The target was a Ryanodine receptor Ryr domain-containing protein from Burkholderiaceae.

Target sequence: MNVTQVARVVHEVERAYRMSVGETEVPSWEKASAQAREGAIFSVRAVAGGFMTPESTHEQWVREMTRLGWSRGDALDTEAKTHPHLIEYAALPREVQTRDALMVAVVRGALGIREPEDEEEAEAA

Starting minibinder sequence: MSFFEEFLEDVKEFMGLTDEEAEEVREEALRRAKEEGIEPNFALYAWLPENGKNPALKERFLRR

This is the structural model for those sequences.
């Protein structure tokens, strides 16, 4: 699959997840804006580049949000710059951890990417 | 072509950057990777929401 085909899969998996947790009006890939499609493509490119263990992605995101003046709060509040997930990965709600891990797995599986760290773990075993 | 260079080419194409603008983005991402120790592909990904060219990507970045 090429990057655009994988981005469509990612978009539809994310759409199904968001609808399962109560969101409405999430457009299909065919109805999504060009900017939303580009965003999905950029997410696939980011994962394909190898930065994307769920843990490392979350850690870097927390650092970036902190650099931009955001802090932990009980809810996402763009005026106060608070976000409930500005905590360590291990402390995230399990469904959030699972969402992140599933997206990485979908992208890598669809692109046929072998995990660089798998060989280190195999050698250690 | 490296994964970073492929990513930058998509950014250039989708955002309509000139060659000069794309080179500035590349230099800034690589500078942050070297000086701040962040992963280069993440540096490029994090640049996108803050530069106002794709509001849907900013929303995606905050939806984590």
């Amino acid at each position: 699959m090429n990057v655009t085909q994988v981005a469509r899969v990612v978009h539809e998996v994310e759409r199904a997840y968001r609808m399962s947790v109560g969101e409405t009006e999430v457009p299909s890939w065919e109805k999504a804006s060009a900017q939303a499609r580009e965003g999905a493509i950029f997410s696939v490119r980011a994962v394909a580049g190898g930065f994307m263990t769920p843990e490392s992605t979350h850690e870097q995101w927390v650092r970036e949000m902190t650099r931009l003046g955001w802090s932990r709060g009980d809810a996402l509040d763009t005026e106060a710059k608070t976000h409930p997930h500005l905590i360590e990965y291990a402390a995230l709600p399990r469904e959030v951890q699972t969402r992140d891990a599933l997206m990485v797995a979908v992208v890598r599986g669809a692109l046929g990417i072998r995990e660089p760290e798998d060989e280190e773990e195999a050698e250690a075993a | 072509m490296s994964f970073f260079e492929e990513f930058l080419e998509d950014v250039k194409e989708f955002m309509g950057l000139t060659d000069e603008e794309a080179e500035e983005v590349r230099e800034e991402a690589l500078r942050r990777a070297k000086e701040e120790g962040i992963e280069p592909n993440f540096a490029l990904y994090a640049w996108l929401p803050e530069n106002g060219k794709n509001p849907a990507l900013k929303e995606r970045f905050l939806r984590r």

All structures described here, and every gain, loss or tie in binding, were computed rather than measured.

## Variant 1: F7Y

Phe7, in the binder's first helix, rested against the target's Phe42, Arg45 and Ala46. With F7Y, the binder was expected to bind less tightly, so the parent sequence was kept. Tyrosine touched the same residues, but binder Asn41 lost its hydrogen bond to the backbone of target Gly49. The added hydroxyl may have been hard to accommodate in this largely nonpolar spot.

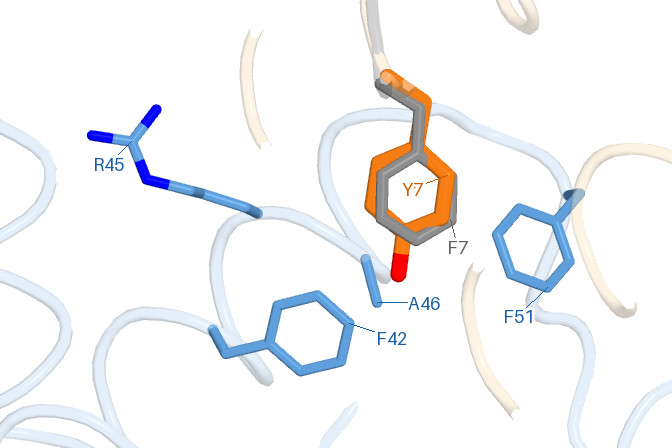
F7Y near target Phe42, Arg45 and Ala46, with the old binder overlaid on the new pose (old side chain gray, new one orange, target residues blue). Throughout, dashed lines are the polar contacts of just the one model drawn; the text goes by what most predictions agree on, which may be fewer bonds.

## Variant 2: N41V

Binder Asn41, in helix 3, lay against target Gly49 and hydrogen-bonded to its backbone. Relative to the parent sequence, N41V kept predicted affinity near baseline and was not retained. Valine still touched Gly49 without the hydrogen bond, suggesting that this particular bond contributed little.

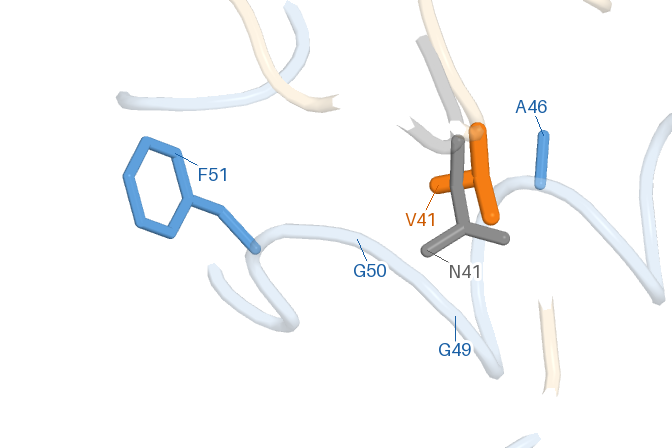
N41V beside target Ala46, Gly49, Gly50 and Phe51.

## Variant 3: I38L

Ile38, in the loop after the binder's second helix, only grazed target Gln60 and Arg63. I38L was predicted to be highly beneficial for binding, and this variant became the parent sequence. Leucine settled against Gln60, while binder Asn54 gained a hydrogen bond to target Glu38. Leucine branches farther from the backbone than isoleucine, which probably let the same bulk fit the surface better.

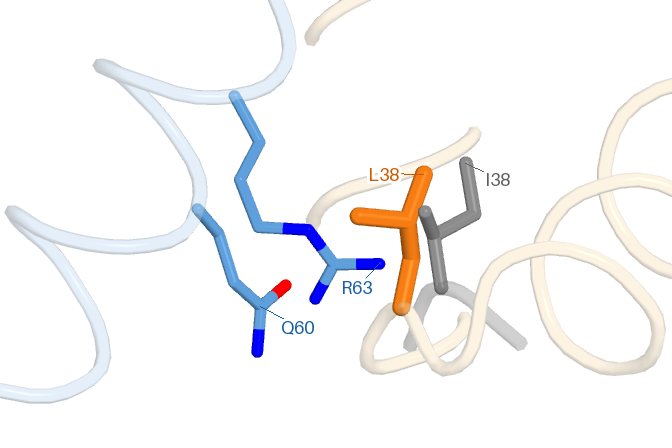
I38L with target Gln60 and Arg63.

## Variant 4: E36R

Binder Glu36, in helix 2, made a backbone hydrogen bond to target Arg63 but sat near another negative charge, target Glu64. Computed affinity improved after E36R, and the mutation was carried forward. Arginine kept the hydrogen bond and formed a salt bridge with Glu64, which binder Arg32 gave up. It also leaned on target Arg67. Turning repulsion into attraction apparently outweighed having two arginines close together.

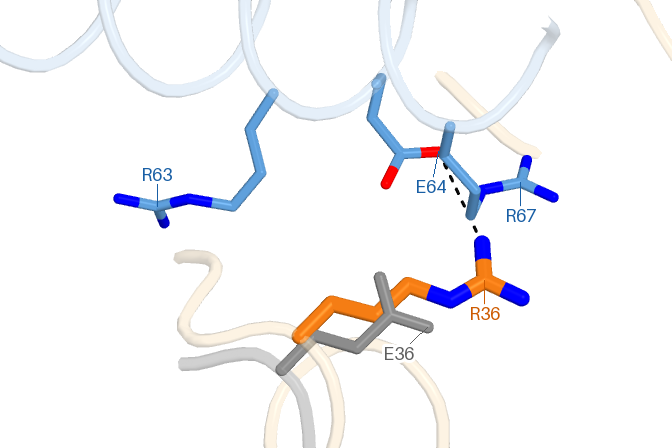
E36R among target Arg63, Glu64 and Arg67.

## Variant 5: L48V/G52S

In the binder, Leu48 of helix 3 touched target Phe42, while the loop residue Gly52 had no lasting contact with the target. With L48V/G52S in place, the modelled binder bound about as before, and the pair was set aside. Val48 still reached Phe42, and Ser52 found no partner. Helix 1 gained some contacts and lost others, perhaps in balance.

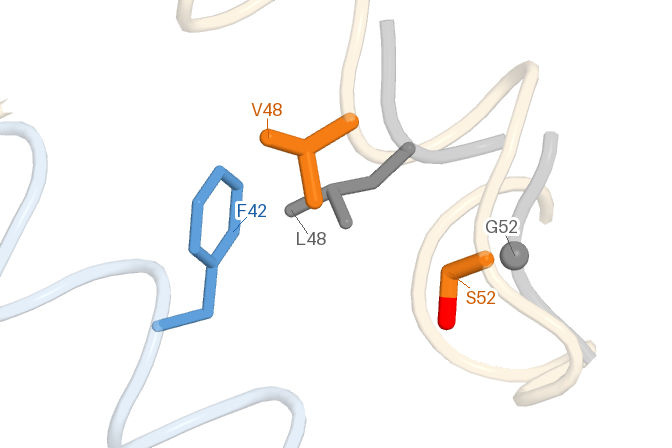
L48V/G52S with target Phe42.

## Variant 6: K34R

Lys34, in the binder's second helix, did not consistently touch the target. With K34R, the binder was expected to bind about as tightly, and lysine stayed. Arginine made no stable contact either, as one might expect of a charge-preserving swap away from the interface.

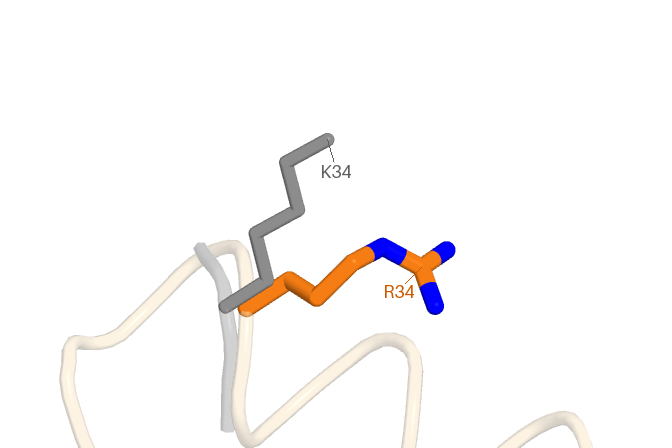
K34R, with no target residue near enough to show.

## Variant 7: L48V

This variant shortened binder Leu48, the neighbor of target Phe42, without a second mutation. Against the parent sequence, L48V lowered predicted affinity and was dropped. Valine kept the Phe42 contact, though binder Arg60 lost its hydrogen bond to the backbone of target Gly39 amid other shifts. The shorter side chain may have fitted less well in otherwise unchanged surroundings, a cost that G52S had apparently offset.

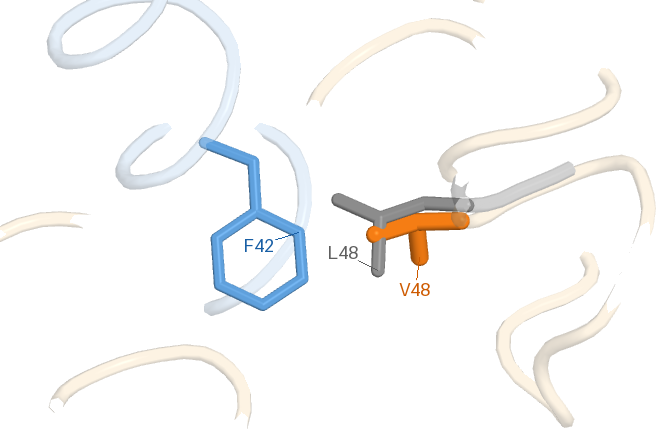
L48V next to target Phe42.

## Variant 8: R32Q

Binder Arg32, in helix 2, now had only the positively charged target Arg67 nearby. R32Q was predicted to be roughly neutral for binding and was not kept. Glutamine made no persistent contact. Any relief from repulsion may have been cancelled elsewhere, since binder Glu50 lost a salt bridge with Arg67.

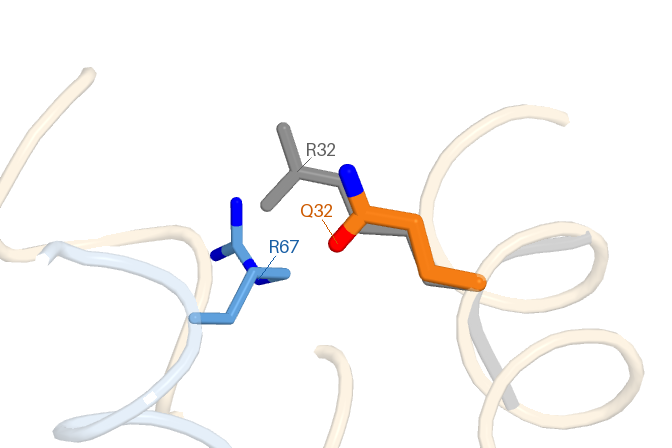
R32Q near target Arg67.

## Variant 9: L57F

Leu57, in the binder's fourth helix, sat against target Phe42. After L57F, computed affinity was reduced, so leucine remained. The ring touched target Glu38 and Gly39 as well as Phe42, but binder Asn54 and Ala56 lost their packing against target Glu38 and Gln35, respectively. The larger residue seemed to gain contacts at its neighbors' expense.

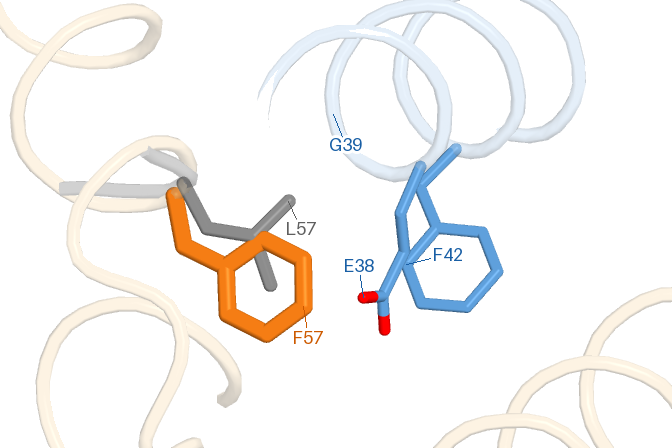
L57F against target Glu38, Gly39 and Phe42.

## Variant 10: F3L

Near the start of helix 1, binder Phe3 covered target Ala48, Gly49 and Ile113. Once it carried F3L, the binder was predicted to bind much as before, and the parent sequence stood. Leucine reached only Gly49, which suggested that the ring's wider coverage was worth little.

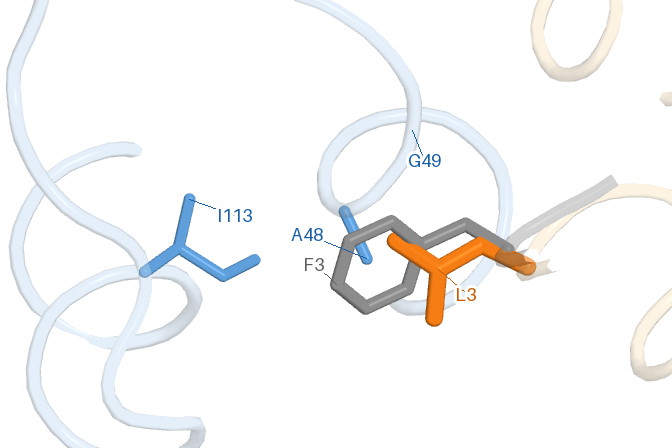
F3L with target Ala48, Gly49 and Ile113.

## Variant 11: D10E/R36Y

Binder Asp10, in helix 1, formed a salt bridge with target Arg45. Binder Arg36 paired with target Glu64 and also contacted Arg63 and Arg67. With D10E/R36Y, the binder was expected to bind less tightly, and both mutations were discarded. Glu10 kept its salt bridge, whereas Tyr36 only lay against Arg67. Losing the Glu64 pairing was a possible cost, but this variant could not separate the two mutations.

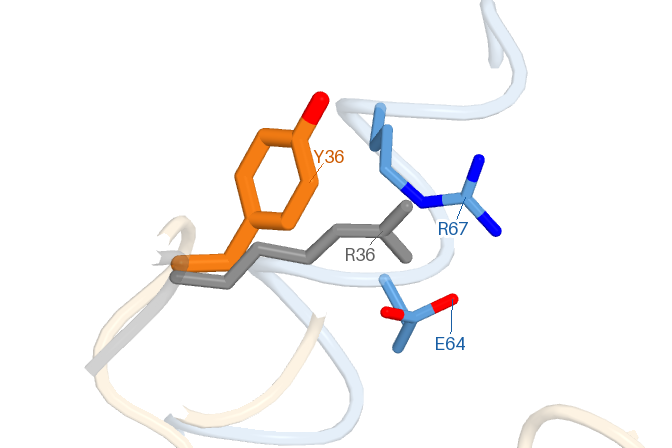
The R36Y mutation beside target Glu64 and Arg67.

## Variant 12: F3M/E6N

In binder helix 1, Phe3 touched target Ala48, Gly49 and Ile113, and Glu6 formed a salt bridge with target Arg45. F3M/E6N held predicted affinity near that of the parent sequence and was not adopted. Met3 merely brushed Ala48 and Ile113, and Asn6 scarcely reached Arg45. This end of the helix therefore appeared to carry little of the interface.

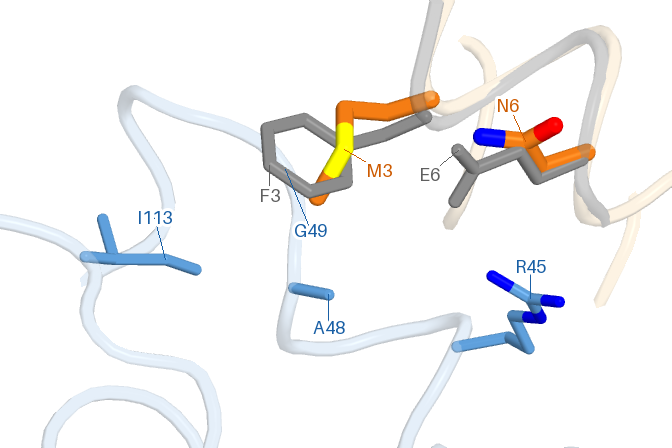
F3M/E6N near target Arg45, Ala48, Gly49 and Ile113.

## Variant 13: A46K

The small binder residue Ala46, in helix 3, sat against target Glu64. A46K was predicted to be strongly detrimental to binding and was rejected. Despite its opposite charge, lysine touched Glu64 without forming a salt bridge, and binder Arg36 lost its backbone hydrogen bond to target Arg63. There was probably too little room for a long side chain.

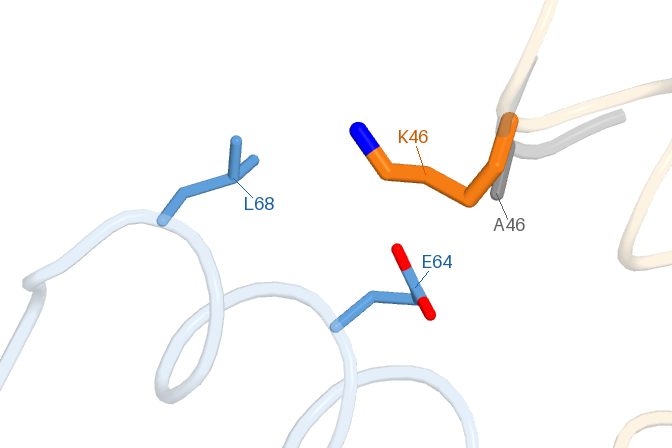
A46K with target Glu64 and Leu68.

## Variant 14: F14R

Binder Phe14, in helix 1, lay across target Glu38, Ile41 and Phe42. Computed affinity was essentially unchanged after F14R, and phenylalanine stayed. Arginine lost Ile41, kept the other contacts and added a salt bridge with Glu38. The charge pair plausibly made up for the missing hydrophobic contact.

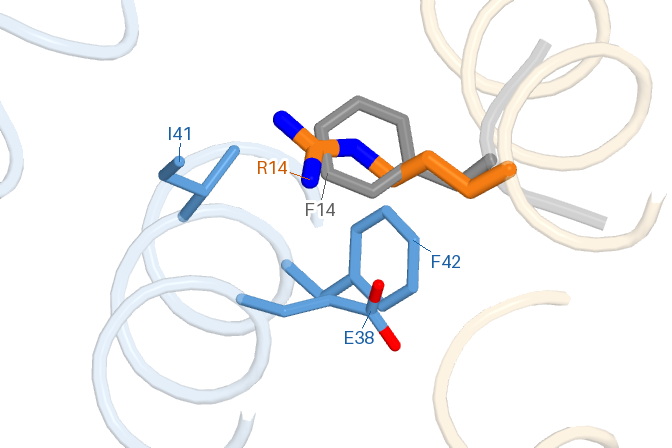
F14R beside target Glu38, Ile41 and Phe42.

## Variant 15: N41H

In the current parent sequence, binder Asn41 hydrogen-bonded to the backbone of target Arg45 and touched target Ala46 and Gly49. With N41H in place, the modelled binder bound more loosely, so asparagine was kept. Histidine preserved the packing but not the hydrogen bond. Since valine had been tolerated earlier without such a bond, the ring's bulk may have been the greater problem.

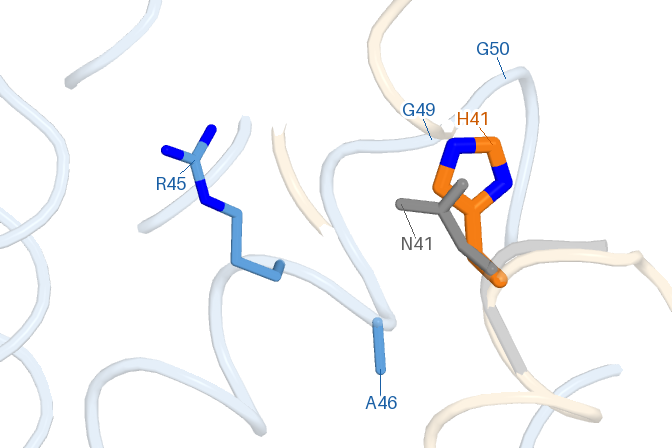
N41H among target Arg45, Ala46, Gly49 and Gly50.

## Variant 16: E39S

The binder's loop residue Glu39 rested on target Met52 and Gln60 and made a backbone hydrogen bond to the latter. With E39S, the binder was expected to hold on about as tightly, and the mutation was left behind. Serine lost the packing but kept the hydrogen bond, suggesting that the side chain mattered little here.

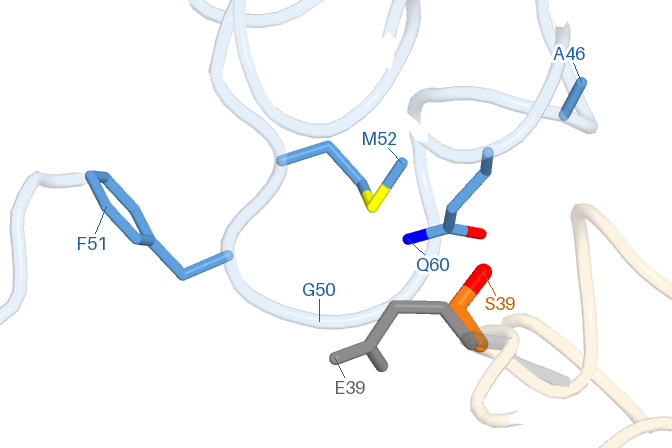
E39S near target Phe51, Met52 and Gln60.

## Variant 17: D10E

Here binder Asp10, the salt-bridge partner of target Arg45, was lengthened on its own. Compared with the parent sequence, D10E sharply lowered predicted affinity and was discarded. Glutamate kept the salt bridge and reached target Phe42, while binder Phe14 lost contact with target Ile41. The extra methylene may have crowded this patch. D10E alone could thus account for the decline with D10E/R36Y, though the contacts did not explain why that pair suffered less.

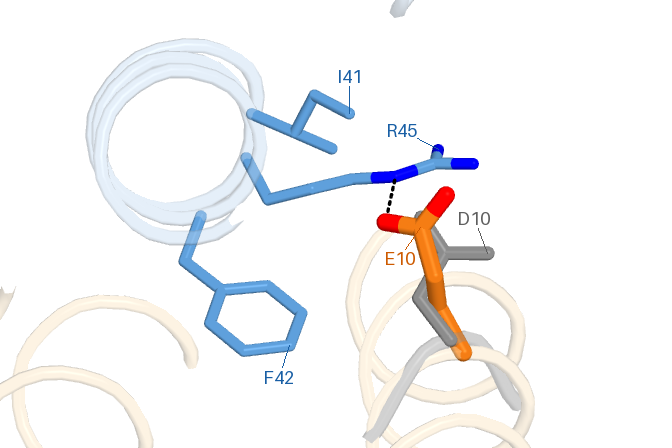
D10E with target Ile41, Phe42 and Arg45.

## Variant 18: R60I

Binder Arg60, in helix 4, formed a salt bridge with target Glu14, hydrogen-bonded to the backbone of target Gly39, and lay over Gly39 and Ala40. R60I was predicted to be about neutral for binding and was not retained. Isoleucine kept only the packing against Gly39, while binder Tyr45 gained a hydrogen bond to target Ser43. Arginine's polar contacts may have done little more than repay the cost of shedding water.

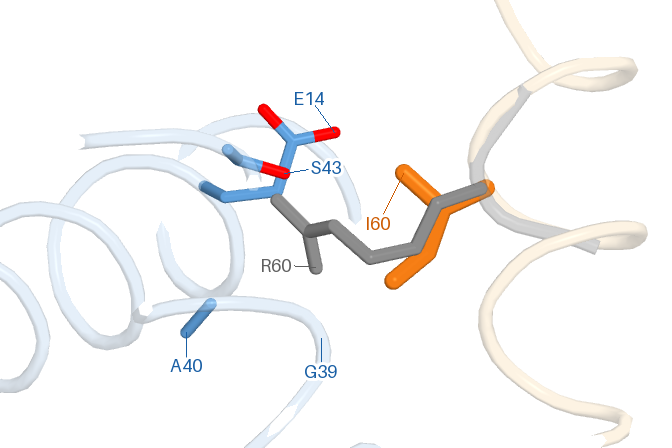
R60I near target Glu14, Gly39, Ala40 and Ser43.

## Variant 19: L48V/P49V

In binder helix 3, Leu48 touched target Phe42, and the adjacent Pro49 had no regular contact with the target. Once it carried L48V/P49V, the binder was predicted to bind more tightly, and both mutations were kept. Val48 still met Phe42 and Val49 stayed off the target, so the contacts offered little explanation.

Because L48V alone had been unfavorable, the gain pointed to P49V, at least alongside Val48. Proline cannot donate a backbone hydrogen bond, and replacing it may have let the helix settle better. P49V was not tested by itself.

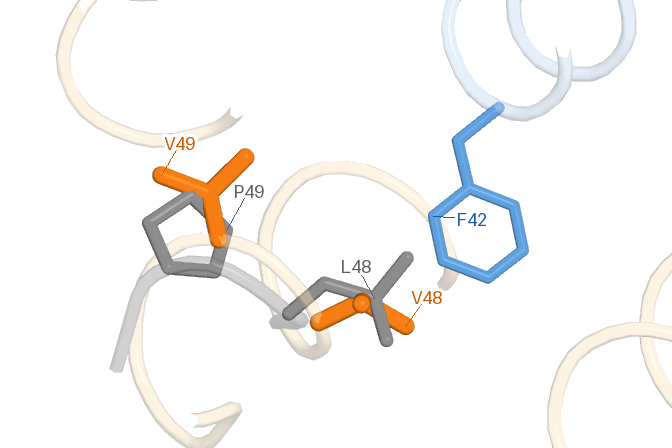
L48V/P49V with target Phe42.

## The final design

The best design combined I38L/E36R/L48V/P49V. It was predicted to bind far better than the starting sequence, and its interface was modelled with confidence.

Final sequence: MSFFEEFLEDVKEFMGLTDEEAEEVREEALRRAKERGLEPNFALYAWVVENGKNPALKERFLRR

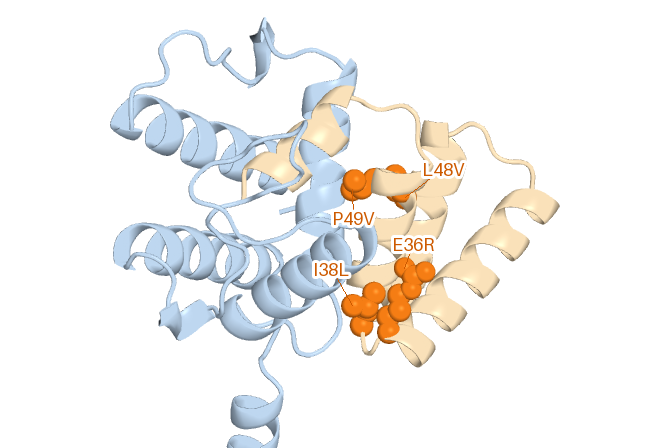
The whole final complex, with the target in pale blue, the binder in pale orange and the side chains changed from the start as orange spheres.

## What this target wants from a binder

The predictions favored a hydrophobic cluster around target Phe42, supplied by binder Phe7, Val11, Phe14, Tyr45, Val48 and Leu57. Fit appeared to matter more than size: phenylalanine was preferred to tyrosine at binder position 7, and leucine to phenylalanine at 57. Valine at 48 came out ahead only when valine also replaced Pro49. Nearby, target Arg45 was best paired with the short Asp10, and binder position 41 accepted asparagine or valine.

Along the target helix bearing Gln60, Arg63 and Glu64, the models favored leucine at binder position 38, a positively charged arginine at 36 and a small alanine at 46. Binder Phe42, Phe61, Leu62 and Arg64 contacted the area around target Trp61 and Met65, but were never varied, so their preferences remained unknown.

Binder positions 3, 6, 14, 32, 34, 39 and 60 tolerated the substitutions tried, even some that removed a salt bridge. What the predictions most argued against was extra length or bulk where the binder already sat close to the target, above all glutamate at 10 and lysine at 46, even though both had a charge that suited the residue opposite.